Client: The target is BUB1, with this sequence: MFEAHMQSYKGDDPLGEWESYMRWVEENFPENKEYVTTLLEHLMKEFLDKKRYHNDPRFINYCLKFAECNSDLHQFFEFLYNHGIGTQAAPLYVAWAGHLEGQGERQHASAVFRRGIQNQAEPRELLQQQYRWFDSETPPSDAYLERQRFAL

The starting minibinder is: SLKGFSPKEAALVEKFDKDYAGITMKERRILLKALIRAVKKELKEIGDEELYARVEKYEKKVNNPSFFSSGGKNSLLIFVMAVNLSELYFKLNQ

Structure prediction before any mutation:
Amino acid sequence: MFEAHMQSYKGDDPLGEWESYMRWVEENFPENKEYVTTLLEHLMKEFLDKKRYHNDPRFINYCLKFAECNSDLHQFFEFLYNHGIGTQAAPLYVAWAGHLEGQGERQHASAVFRRGIQNQAEPRELLQQQYRWFDSETPPSDAYLERQRFAL
Amino acid sequence: SLKGFSPKEAALVEKFDKDYAGITMKERRILLKALIRAVKKELKEIGDEELYARVEKYEKKVNNPSFFSSGGKNSLLIFVMAVNLSELYFKLNQ
């Protein structure tokens, strides 16, 4: 039903249609994680070739939601980066560095933060603050919890 | 005009382009095996040993049936492999 709707959709914001549907599914079927994963796979495939969305915060949020459902995240973050997906979005680098930090790859995590700063990823304040807390001996617990989502 | 695929395999390659989420895990294994076979043949013909070896690492995972039956734990990696192999296949057959 929704897939057929998107095939005939002629509006200017297909991601907005996906967002509306995903919110409805999560509100009405919150325990059906397999179906949500299936929808995220479809969303990822549909937008892989849509360059204008590759740094859209909504799309990056769905990419990161897909990552939460899975393991082996290093290959996924490299895949996103190599496709230009999220390269100007601070949340990509925060999630990527958090995963590396959880794997004990602290120097690599630092390099990922620096890469995001060099690419001027937005919001810049988020990335810079997370990098400062990453470097510090006593970061606030909420900053630490954001990175821990991807620490597997 | 999909070079190197049976009719069933070609249909899966086309379905991957249009509706990946509609492909079962059994079908994803068939799809990945077909793509690996096709790209390995082309890479051997042009002599790209480095990329050939990278594809062989994918093949090792794909040849393990439990990779596809782990309760969805490998769905993300299966997706990444399918996209990377498909992109490579079409680049090699331009």

Consultant: Every structure and outcome here is a computed prediction, not an experimental measurement.

Client: With D19E, Y20H and F79V, does the binder become less sticky than the start, our first reference?

Consultant: Yes, it is predicted to be less sticky. In the reference, binder loop residues D19 and Y20 graze target H42 and rest against target E41, respectively, while binder F79 in helix 4 nestles among target M44, K45, F66 and F79. The mutant cannot be placed reliably. Losing the phenyl ring may matter, but the edits are not separated.

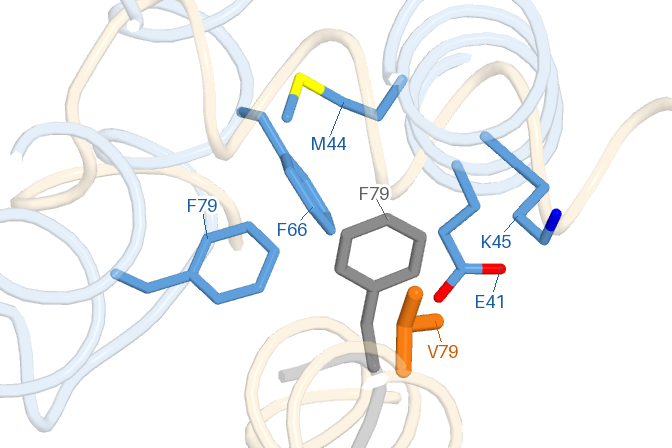
F79V is overlaid on the reference pose near target M44, K45, F66 and F79, with the old side chain gray, the new orange and target residues blue. In every panel, a dashed line is a polar contact in that particular model; the text counts only contacts that most of the models share.

Client: Does E87Q make the binder stickier?

Consultant: No, far less sticky in the prediction. Binder E87 in helix 4 lies against target H83 and hydrogen-bonds to it. Glutamine has a similar shape but no charge, so the acid may matter, though the mutant's pose is too uncertain to show why.

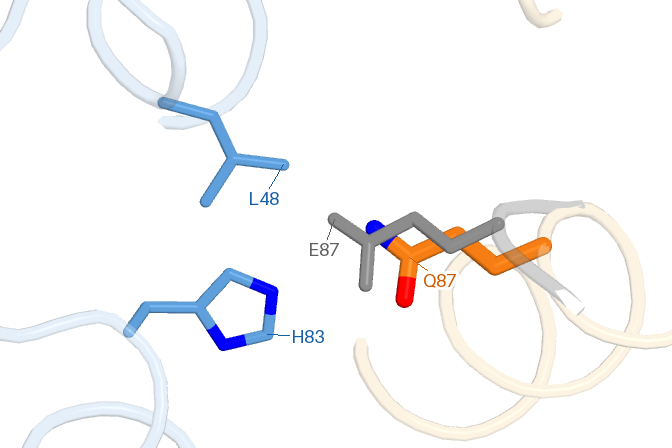
E87Q is shown with target L48 and H83.

Client: D17E, Y20R and R28K: good idea or bad idea for binding?

Consultant: Bad idea; predicted binding drops. Binder position 17 in helix 1 loses its salt bridge to target K45, and position 20 loses its hold on target E41. In helix 2, binder K28 preserves arginine's salt bridge to that glutamate. The lost contacts are plausible causes, but no single edit can be blamed.

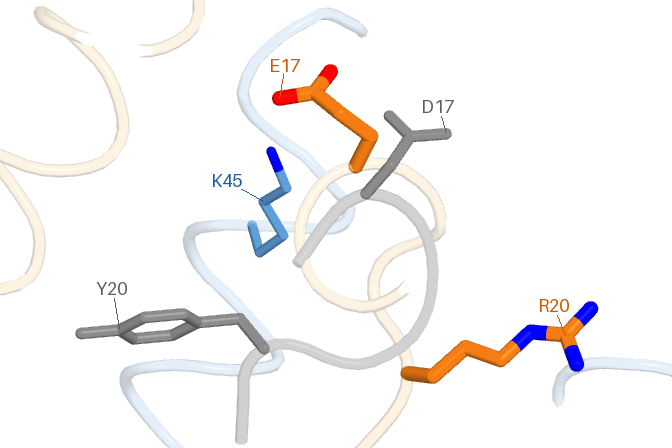
Y20R and D17E appear near target K45, with the reference binder overlaid on the mutant's pose.

Client: Is L76V likely to hurt the interaction?

Consultant: No, it is predicted to help greatly, and this mutant becomes the reference. In helix 4, binder V76 keeps leucine's contacts with target F66, N70 and F76, including the backbone hydrogen bond to N70, but leaves target A67. Binder F79 also reaches target L48. A shorter side chain may let the helix settle more comfortably.

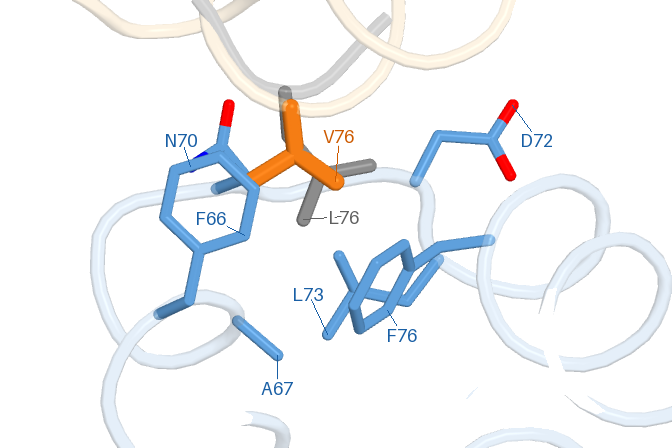
L76V is shown among target F66, A67, N70 and F76.

Client: With L77V, does the binder become less sticky?

Consultant: Yes, the modelled binding weakens. Binder L77 in helix 4 leans on target Q75, whereas valine only skims target N70, D72 and Q75. This position seems to need more reach than its neighbor.

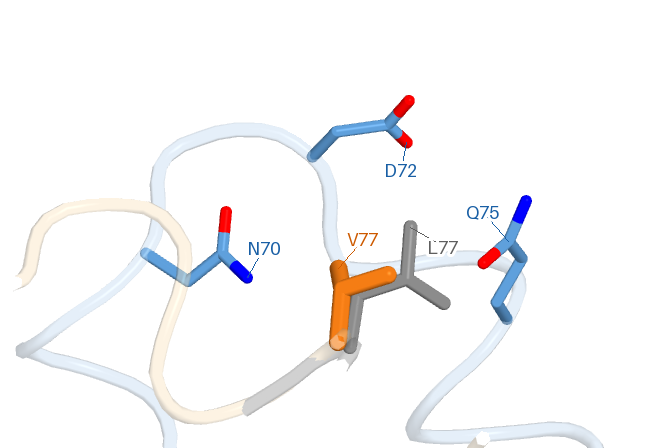
L77V appears beside target N70, D72 and Q75.

Client: Does R28S make it stickier?

Consultant: No, it is expected to be much less sticky. Serine lacks the length and charge for binder R28's salt bridge to target E41. Other contacts rearrange, with binder G22 gaining a backbone hydrogen bond to target H42 and binder F79 trading target L48 for E41, but these apparently cannot compensate.

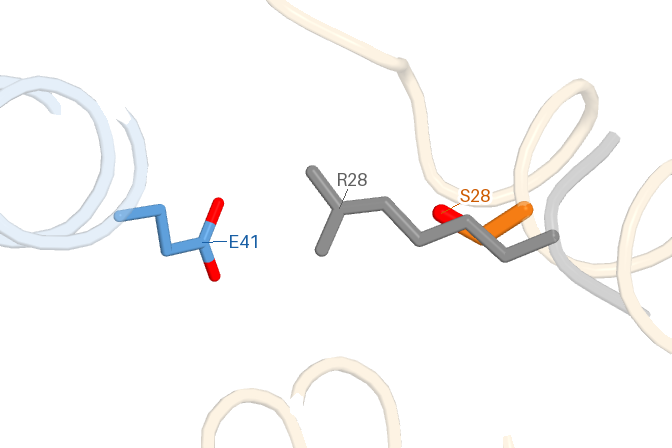
R28S is shown with target E41.

Client: S75R: good idea or bad idea?

Consultant: Good idea; predicted affinity rises, and the edit joins L76V in the reference. Binder S75 in helix 4 makes a backbone hydrogen bond to target N70. Arginine instead lies along target T37, hydrogen-bonds to T38 and forms a salt bridge with E41. A long, positive side chain seems to suit this acidic patch.

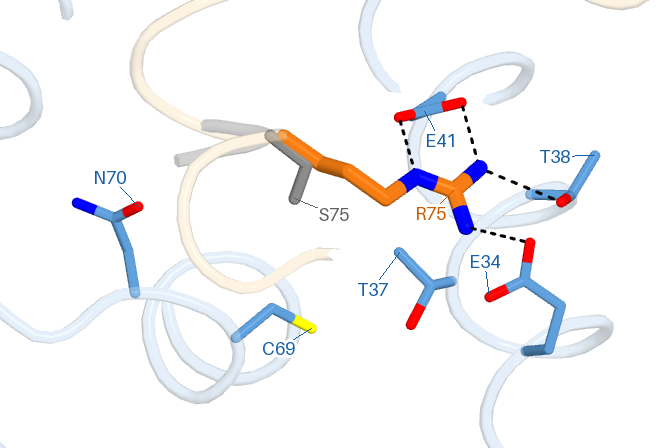
S75R appears with target T37, T38, E41 and N70.

Client: Is L77Y likely to hurt?

Consultant: No, the predicted interaction stays about the same. Binder Y77 rests on target Q75 as leucine does, suggesting that both reach far enough and the ring adds little. The reference keeps leucine.

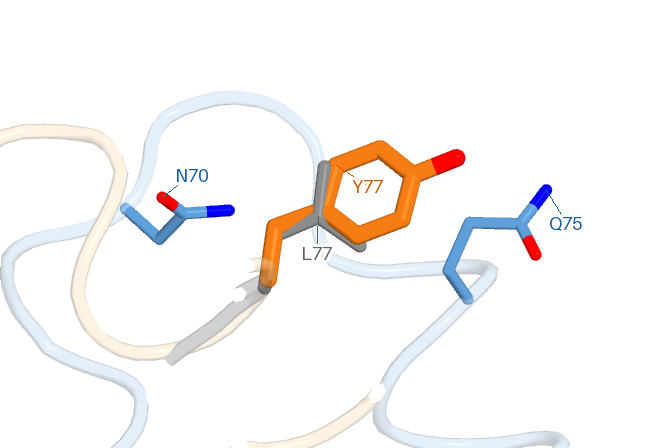
L77Y is shown beside target N70 and Q75.

Client: With I23L, E49K and R54K, does the binder become less sticky?

Consultant: No, it is predicted to become stickier, and all three edits enter the reference. Binder position 23 is in a loop, and 49 and 54 are in helix 3; none steadily touches the target before or after. Elsewhere, binder D17 gains a backbone hydrogen bond to target K45, and binder A21 meets target E41. The effect may be indirect, and the contacts do not reveal which edit matters.

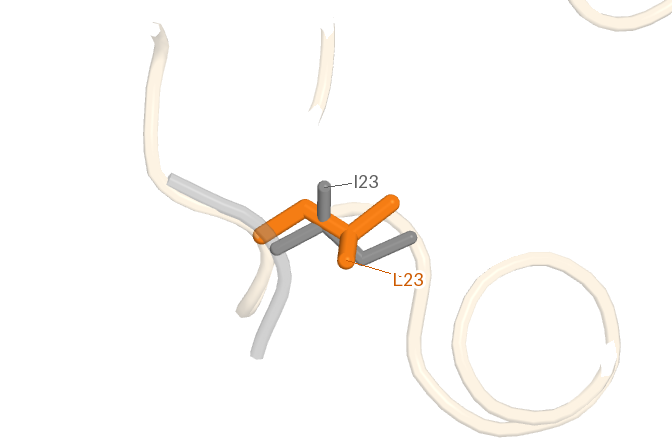
I23L is shown with no target residue close enough to draw.

Client: Does R28W make it stickier?

Consultant: No, computed binding is far weaker. Binder W28 merely brushes target E41, and binder A21 loses target E41 and H42. New hydrogen bonds from binder F16 and Y20 do not rescue it. With both a small and a bulky neutral replacement faring badly, the missing salt bridge is the likely cause.

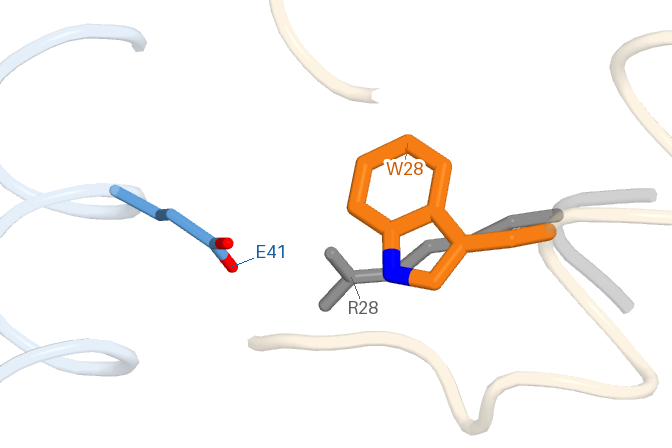
R28W appears next to target E41.

Client: V76S: good idea or bad idea?

Consultant: Neither, really. Predicted binding holds steady, and valine stays. Binder S76 keeps the contacts with target F66, N70 and F76 and adds hydrogen bonds to target N70 and the backbone of C69. Compact size may matter more here than hydrophobicity.

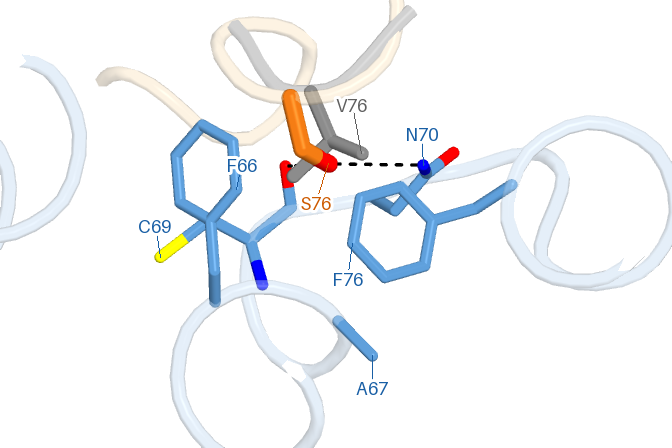
V76S is shown among target F66, C69, N70 and F76.

Client: Would R75K hurt the interaction?

Consultant: No, it is expected to stay much the same, and arginine remains. Binder K75 gives up the contacts with target T37, T38 and E41 for a backbone hydrogen bond to target N70. The contacts do not explain the tie; perhaps positive charge near the acidic patch is enough.

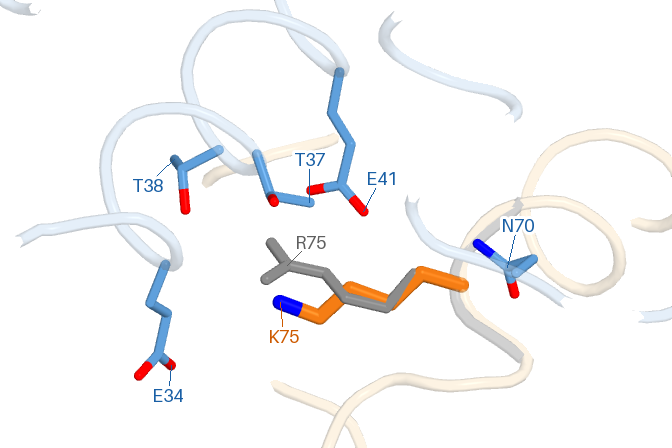
R75K appears with target E34, T37, T38, E41 and N70.

Client: With F79I, does the binder become less sticky?

Consultant: Yes, far less sticky by prediction. Binder F79 spans target M44, K45, F66 and F79, while isoleucine reaches only F66. Binder A21 also loses target E41. Being hydrophobic seems insufficient here without the breadth of the aromatic ring.

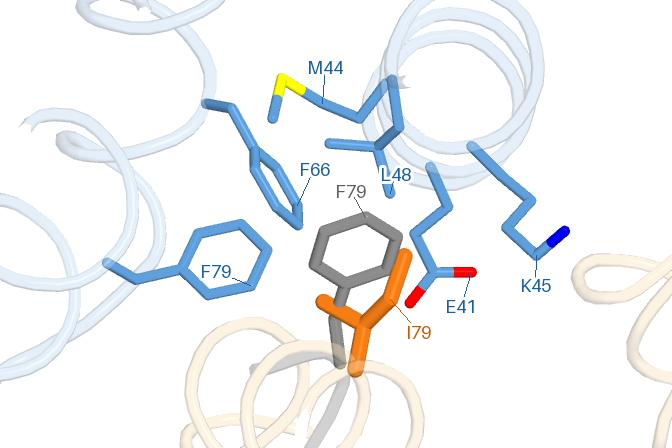
F79I is shown among target M44, K45, F66 and F79.

Client: Does F16Y make it stickier?

Consultant: No, it is modelled as about equally sticky, so phenylalanine stays. Either ring on binder helix 1 lies against target K45, and the added hydroxyl finds no evident partner.

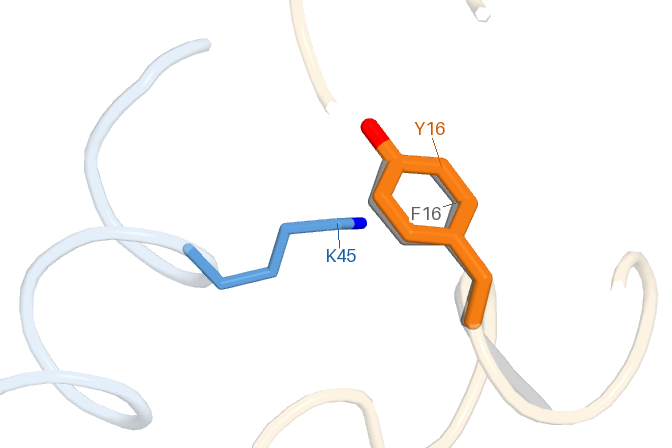
F16Y appears beside target K45.

Client: E87K: good idea or bad idea?

Consultant: Bad idea; computed binding drops. Binder K87 still hydrogen-bonds to target H83 and gains a salt bridge to target D49, but no longer sits snugly against the histidine. That fit, or the negative charge that glutamine also lacks, may outweigh the new bridge.

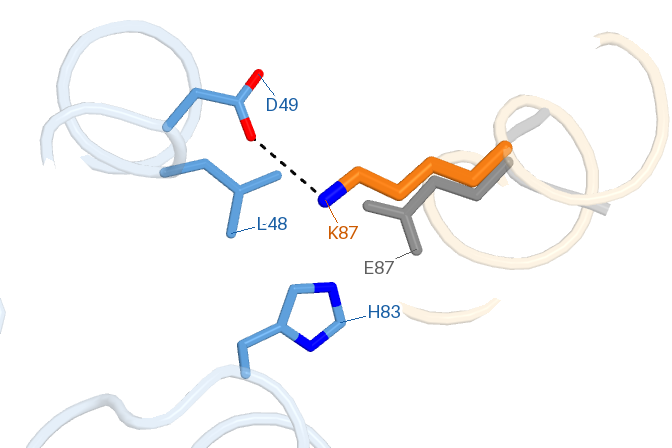
E87K is shown with target L48, D49 and H83.

Client: Is R75Q likely to hurt?

Consultant: Yes, it is predicted to hurt. Binder Q75 only grazes target T37, E41, F66 and N70, without arginine's hydrogen bond or salt bridge, and binder A21 loses target E41. Since lysine is tolerated while serine and glutamine do worse, positive charge looks like the useful feature.

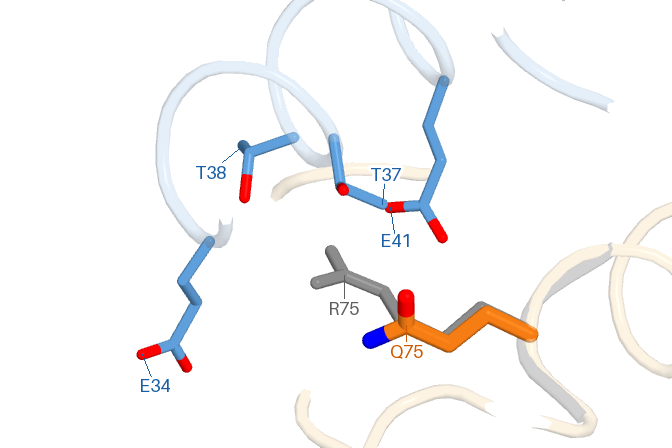
R75Q appears with target E34, T37, T38 and E41.

Client: With R28E, R75H and V76W, does the binder become less sticky?

Consultant: Yes, predicted binding falls sharply, and the binder shifts on the target. Binder E28 pairs with target K45 instead of E41, which binder H75 scarcely reaches. Binder W76 spreads over target M44, F66, F76 and F79, while binder F16 and D17 lose their contacts with target K45. Lost positive charge and added bulk could both contribute, but their effects cannot be separated.

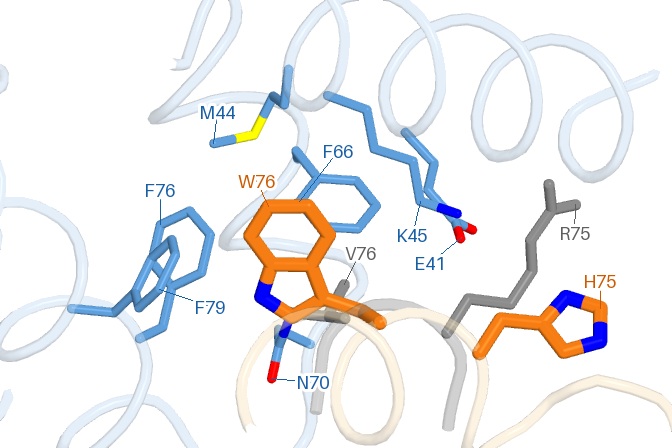
V76W and R75H appear near target E41, M44, F66, F76 and F79, with the reference binder overlaid on the mutant's pose.

Client: Which design is best overall?

Consultant: The reference carrying I23L, E49K, R54K, S75R and L76V. It has a confidently modelled interface and is predicted to bind far better than the start. Its sequence is: SLKGFSPKEAALVEKFDKDYAGLTMKERRILLKALIRAVKKELKEIGDKELYAKVEKYEKKVNNPSFFSSGGKNRVLIFVMAVNLSELYFKLNQ

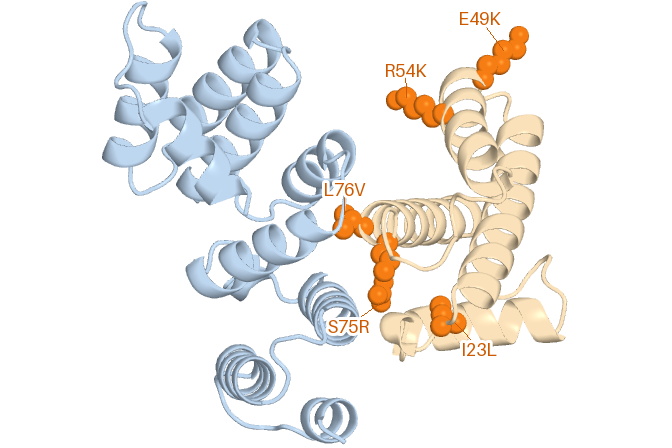
The final complex shows the target in pale blue and the binder in pale orange, with side chains changed from the start as orange spheres.

Client: What does this target want from a binder?

Consultant: The predictions favor binder helix 4 lying on the target's hydrophobic surface of M44, L48, F66, F76 and F79. On the binder, that means phenylalanine at 79, compact valine or serine at 76, and leucine or tyrosine at 77 to reach target Q75. Binder V80, V83 and N84 also cover this surface, though no mutant probes them.

Around that core, they favor binder R28 and a positive residue at 75 near target E41, plus binder E87 against target H83. Binder F16, D17, Y20 and A21 line target E41, H42 and K45, with tyrosine tolerated at 16.

On the binder, they argue against shrinking 77 or 79, removing positive charge at 28 or 75, neutralizing or reversing the charge at 87 and, more tentatively, adding bulk at 76.